A minibinder against a Clostridium GntR family regulator

The surface covered by this binder belongs to a GntR family transcriptional regulator from Clostridium. It spans helices, loops and nearby strands, and mixes charged and polar side chains with a few small nonpolar ones.

Target sequence: MAFELNSKEPIYLQIIAYIKKKIVSGELKKGERILSVRDYANELKVNPNTIQKVYAELEKENLIYTQRGIGKFVTEDEEKINELREELFNETIDRFIKESKELGFTKKNILEIISKRYKEGENE

Starting binder, 77 residues: MNLSAKELLELYQKIKKENGPEEAKKELKEMGFTEDDFYEVHYYIVVEEGDKEFAQAFAKLFFGEEFDEEFLKELLQ

The predicted pose of the binder on its target:
Amino acid sequence: MAFELNSKEPIYLQIIAYIKKKIVSGELKKGERILSVRDYANELKVNPNTIQKVYAELEKENLIYTQRGIGKFVTEDEEKINELREELFNETIDRFIKESKELGFTKKNILEIISKRYKEGENE
Amino acid sequence: MNLSAKELLELYQKIKKENGPEEAKKELKEMGFTEDDFYEVHYYIVVEEGDKEFAQAFAKLFFGEEFDEEFLKELLQ
């Protein structure tokens, strides 16, 4: 999964979204140690305070935790990871519905299209 | 050690009051205080306490003159 920062959104929000996707996809596993603030800042070529802000927000959401003197780790709470997965999926669905309505699609249109495309994906 | 950023700051301040800032730094490092712990405590001072002068002094103690005031602006957004 390639990650590139853009200039349209605050950098820290982009990094938060990126890490959240890695957690729900399993690319970052439960209990996995994540990079130090300094190492991740060097990797992404951003200010360490940006990474600290990212980590502070993730920890506030209970998606990562700290073991003092050792490092920071992805939560081991499977229920929390499942909640995050549902949240990200719902955000995708809400955006899809909003954009579909703006294009003039009705509820009936959307449901028929989704059903047809989903069935085709299963057979392929 | 399962200390929060607030608890680490309180420990730092207690040792500092009793023995001075350099001894507080030394004792925290001996207890396993890492660079990541620094960023977390510094963040707490800036964001939760709103004490930019203390945050700057704390940064100077641990890293010298490498910290830039522009750096604080990002934390406050």

The binder's helix 3 lies against target V37, R38, Q52, K53, R68 and K72, while its helix 5 meets target N47, N49 and T50. All structures and binding effects here come from computation, not experiment. Each step mutates the baseline, meaning the best design so far, and is compared with it. Mutations are always in the binder.

Step 1 is E40A, at a helix 3 glutamate that forms salt bridges with target R68 and K72 but also sits near the target's negative E59. Predicted affinity is lower, and the baseline stands. The variant has no reliable bound pose, suggesting that the salt bridges outweigh the repulsion.

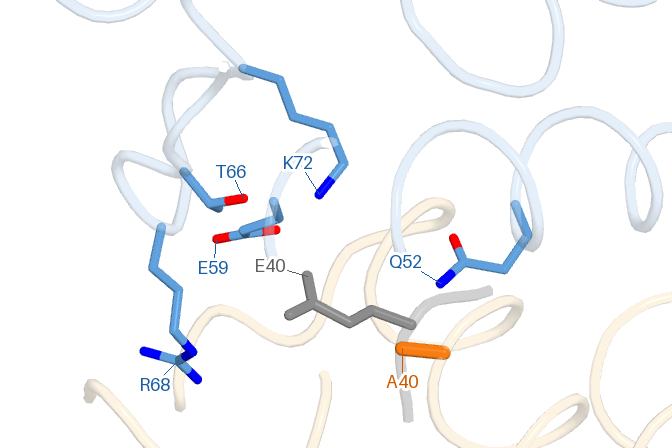
E40A beside target E59, R68 and K72, with the old side chain gray, the new one orange and target residues blue. Throughout, dashed lines are the polar contacts of just the one model drawn; the text follows the consensus of the predictions, so the two can differ.

Step 2 pairs F54L, at a helix 4 position without steady target contact, with F71D, where a helix 5 ring rests against target N47 and N49. Predicted affinity is higher, and both mutations enter the baseline. D71 hydrogen bonds to N47 and keeps a backbone hydrogen bond to N49. Aspartate plausibly suits these amides, though the step cannot apportion credit.

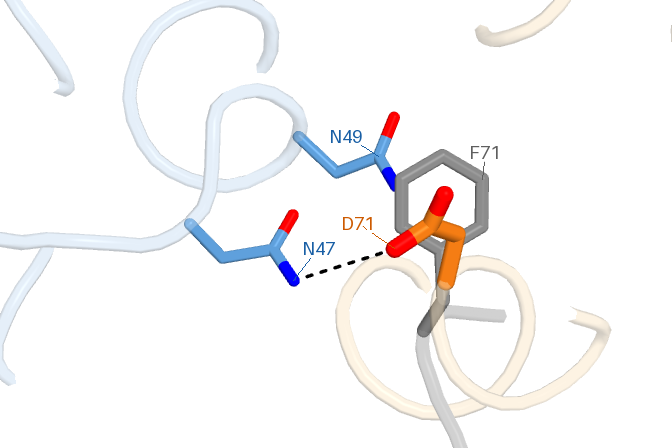
F71D with target N47 and N49.

Step 3, D36Q, alters a helix 3 aspartate that nestles against target S36 and V37 and hydrogen bonds to the V37 backbone. It is predicted to diminish binding greatly and is dropped. No dependable complex emerges. A short carboxylate probably fits this backbone site better than a longer, neutral amide.

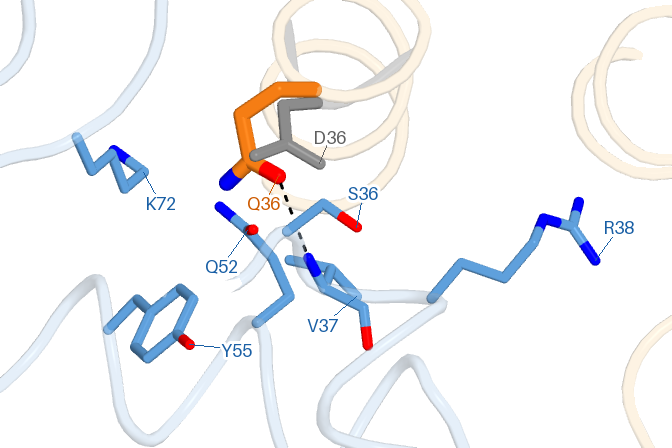
D36Q with target S36, V37 and R38.

Step 4, E40K, reverses the charge that pairs with target R68 and K72. Predicted affinity is far lower, so E40 stays. The binder cannot be placed with confidence; repulsion from those basic residues likely overrides any attraction to target E59.

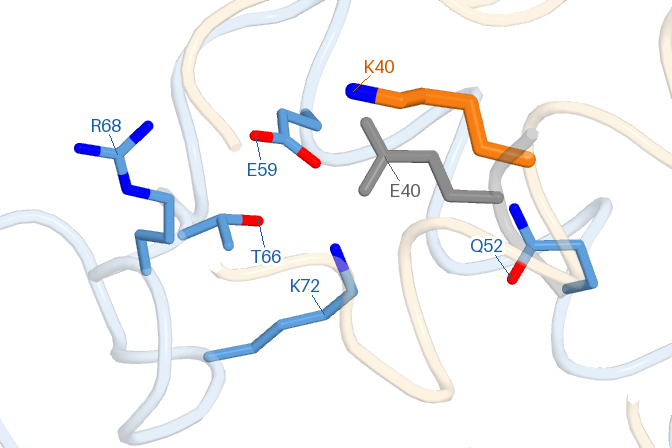
E40K among target E59, R68 and K72.

Step 5 combines D37K and D71A. In helix 3, D37 forms a salt bridge with target R68, while D71 bonds to target N47 and N49. The pair is predicted to diminish binding sharply and is discarded. The pose is uncertain. A positive charge near R68, the loss of the N47 bond, or both could be responsible.

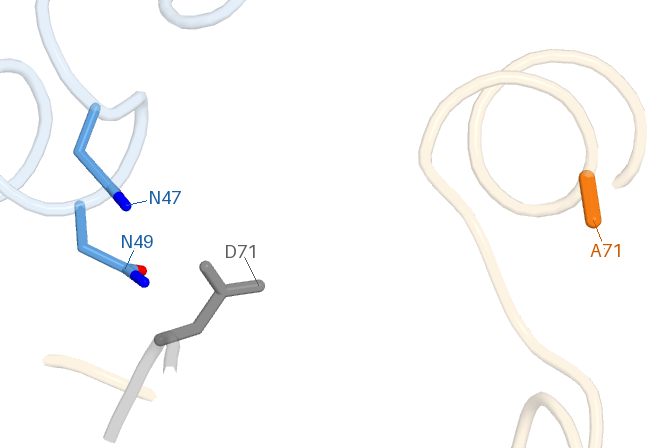
D71A near target N47 and N49, with the variant laid onto the earlier design's pose.

Step 6, E40L, puts a nonpolar side chain in place of the partner of target R68 and K72. Predicted affinity is much lower, and the baseline holds. Again no trustworthy pose appears. Alanine, lysine and leucine all lack negative charge, which seems to be what this site calls for.

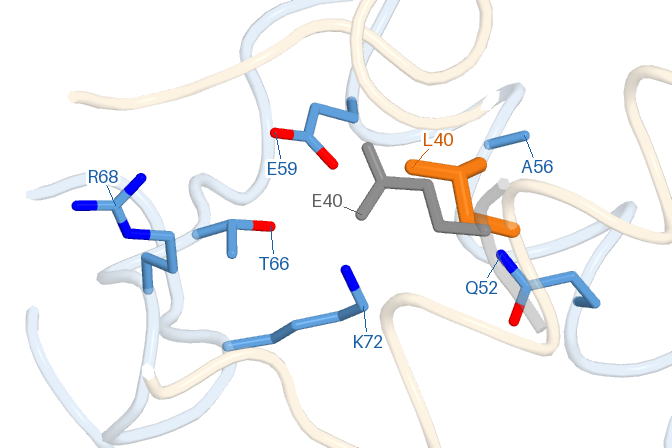
E40L with target A56, E59, R68 and K72.

Step 7 makes E74D and L75Y in helix 5, where E74 currently touches target N47 and L75 touches target N49. Predicted affinity is about the same, and neither is kept. D74 hydrogen bonds to target N47 and T50, and Y75 bonds to N49 and reaches target Q52 and K53, while binder Q77 loses its backbone bond to K53. The new bonds may merely replace bonds to water.

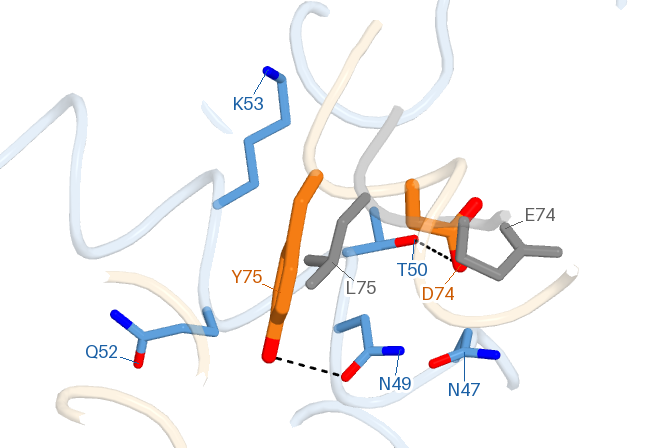
E74D and L75Y with target N47, N49, T50, Q52 and K53.

Step 8 joins L8I, at a helix 1 contact with target R68, to Y43N, where a helix 3 ring lies across target Q52, K53 and A56. Together they are predicted to diminish binding severely and are set aside. The binding geometry is unresolved. Asparagine is probably too small to cover that helical surface, although L8I may contribute.

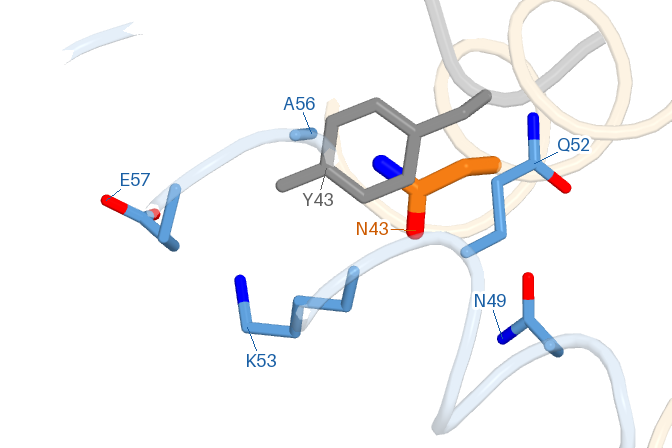
Y43N facing target Q52, K53 and A56.

Step 9, E74K, reverses the charge of the residue leaning on target N47. This is predicted to boost binding and becomes the baseline. K74 has no steady target contact. Elsewhere, binder F33 and D37 settle against target R68 and D37 bonds to the target G69 backbone, while binder M1 and Q77 lose their contacts with target R68 and K53, respectively. A subtle repositioning may help, but nothing at position 74 explains the gain.

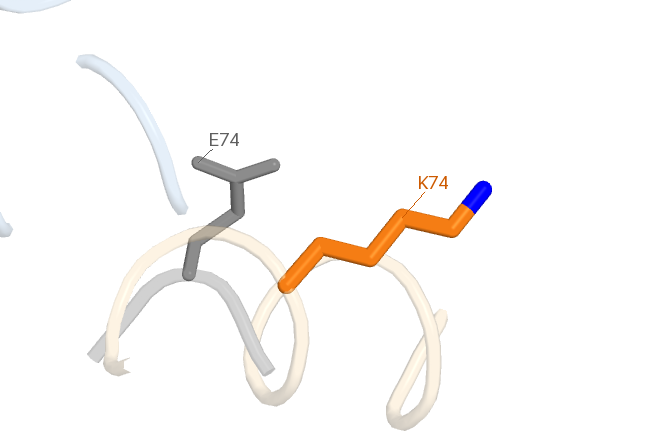
E74K, with the old binder laid onto the new pose and no target residue close enough to draw.

Step 10, L54F, returns phenylalanine to the helix 4 position that lacks lasting target contact. Predicted affinity is far lower, so leucine remains. There is no convincing pose, and interface contacts do not account for it. Leucine may support the binder's own packing, and may have helped in step 2.

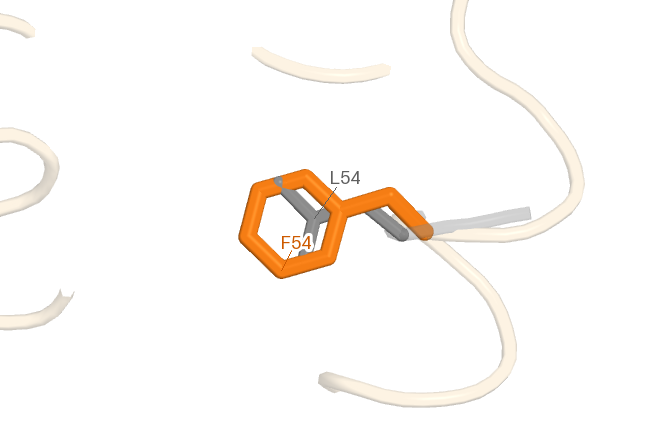
L54F, with no target residue near enough to show.

Step 11 makes L3F and Y39Q. Loop residue L3 has a backbone hydrogen bond with target R68; Y39, in helix 3, rests on target V37, P48 and Q52 and bonds to target R38. Predicted affinity is lower, and the baseline is retained. The binder docks differently, with F3 grazing R38 and Q39 meeting target G69, I70 and G71. Losing the ring may release an anchor, though neither mutation is tested alone.

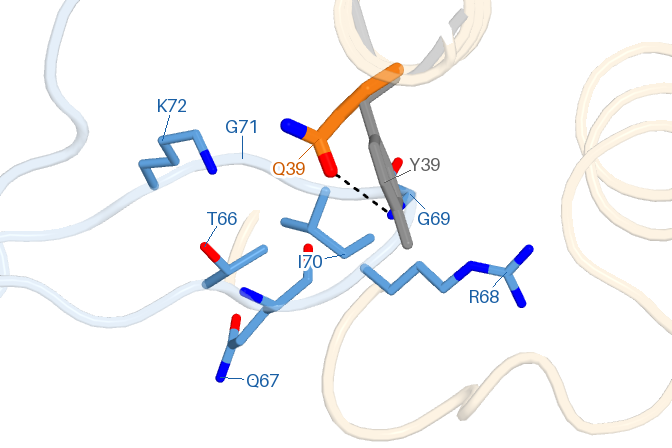
Y39Q near target G69, I70 and G71, with the old binder laid onto the new pose.

Step 12 combines D37L and E40D, changing both acids that pair with target R68. D37 also bonds to target G69, and E40 to target K72. The combination is predicted to diminish binding greatly and is dropped. With no reliable pose, the cause is conjectural: leucine cannot form a salt bridge, and aspartate may not reach as far as glutamate.

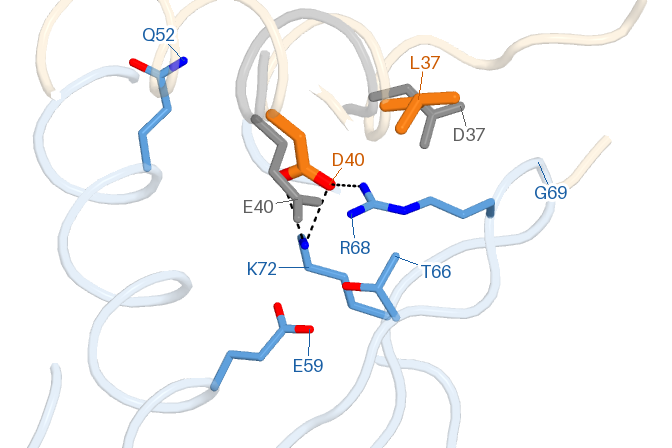
E40D and D37L with target R68, G69 and K72.

Step 13 brings N19K, F33Y and K74E. Loop residue F33 lies against target R68, whereas N19 in helix 1 and K74 have no steady target partner. Predicted affinity is higher, and all three carry forward. Y33 stays against R68, K19 remains out of steady contact, and E74 brushes target T50 and K53. These contacts single out no cause, but the gain shows that lysine at 74 is dispensable here.

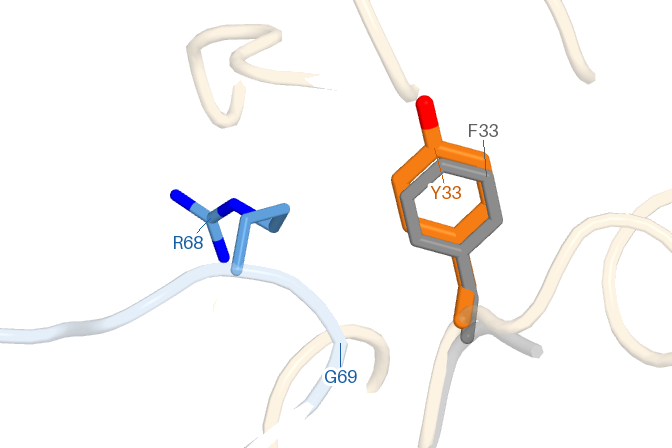
F33Y beside target R68 and G69.

Step 14, Y39F, removes the hydroxyl from the residue that bonds to target R38 and covers target V37, P48 and Q52. The mutation is predicted to boost binding and joins the baseline. F39 keeps the packing without the hydrogen bond. The ring appears to do the work, and the hydroxyl may cost more to strip of water than its bond repays.

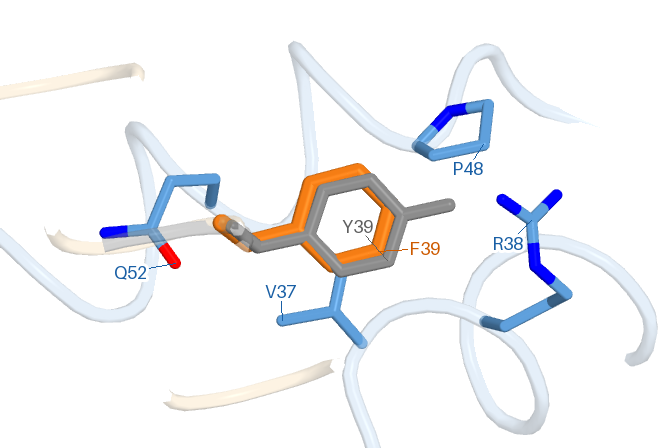
Y39F with target V37, R38, P48 and Q52.

Step 15, Y43H, exchanges the ring lying over target Q52, K53 and A56. Predicted affinity is lower, so tyrosine stays. H43 touches the same residues, but binder L75 loses a backbone bond to K53. The smaller, more polar ring probably covers this patch less well.

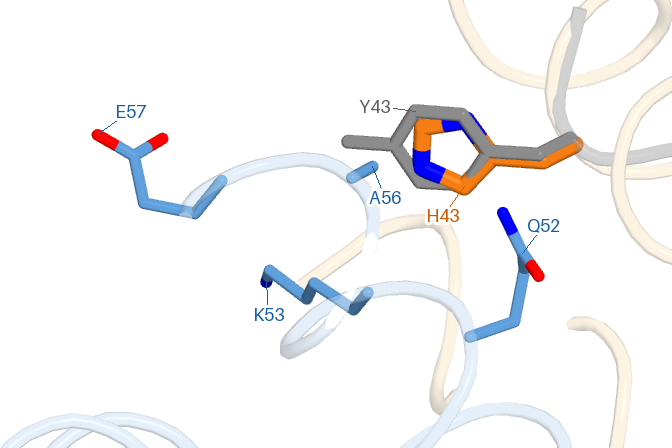
Y43H against target Q52, K53 and A56.

Step 16 makes M1D, at a terminal residue now touching target G69, and H42T, at a helix 3 residue that skims target N49. Predicted affinity is essentially unchanged, and the baseline stays. Neither new residue holds a steady contact, while binder N2 gains hydrogen bonds to the backbone of target T66 and R68. Gains and losses at the rim may cancel.

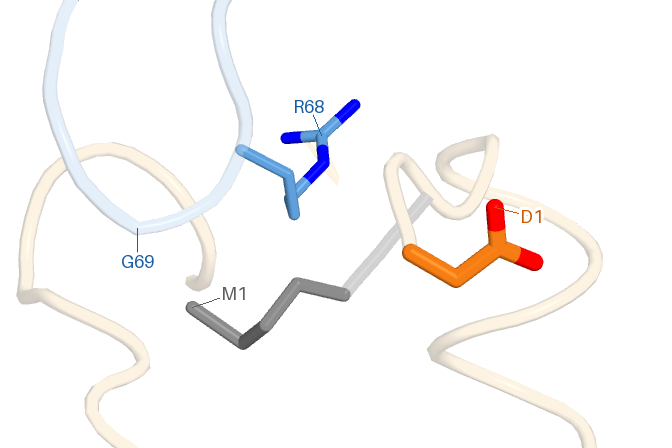
M1D near target R68 and G69.

Step 17 combines L3H, Y43R and F63R. L3 bonds through its backbone to target R68, Y43 covers target Q52, K53 and A56, and F63 in helix 4 just reaches target R38. Predicted affinity is far lower, and none is adopted. No credible pose results. Arginines near K53 and R38 could be repelled, or the binder's fold could suffer.

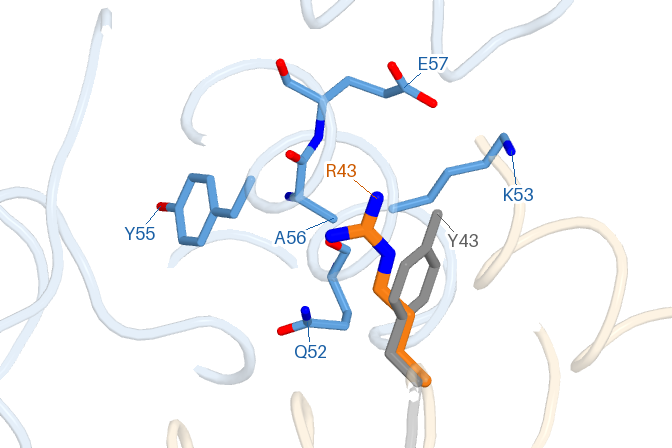
Y43R near target Q52, K53 and A56, with the variant laid onto the earlier design's pose.

The best design is the baseline from step 14. It carries N19K, F33Y, Y39F, F54L and F71D, and its predicted affinity is far higher than that of the start.

Final sequence: MNLSAKELLELYQKIKKEKGPEEAKKELKEMGYTEDDFFEVHYYIVVEEGDKELAQAFAKLFFGEEFDEEDLKELLQ

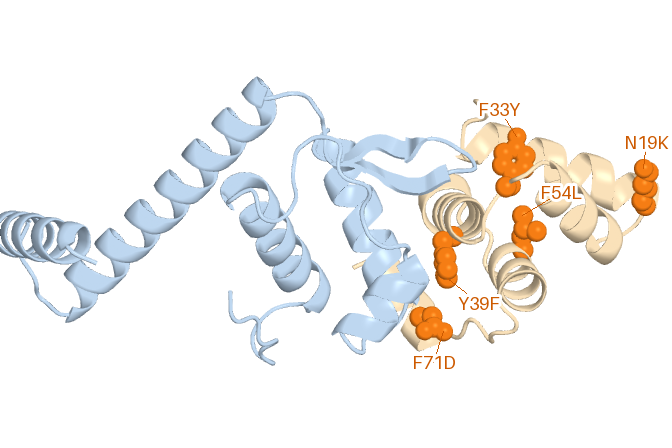
The final complex, with the target pale blue, the binder pale orange and side chains that differ from the start as orange spheres.

Against this target, the predictions favor an acidic and aromatic face on binder helix 3. D36 meets the target V37 backbone, D37 and E40 pair with target R68, and E40 also reaches target K72. Binder E35 and E65 pair with target R38, though neither is varied. Phenylalanine at 39 suits target V37 and P48, and tyrosine at 43 suits target Q52, K53 and A56. Around this face, the predictions favor leucine at binder position 54, accommodate aspartate at 71 and tyrosine at 33, and allow either charge at 74. They disfavor neutral or positive residues at 40, glutamine at 36, histidine at 43 and phenylalanine at 54. Combined mutations also suggest keeping the acid at 37 and the rings at 39 and 43.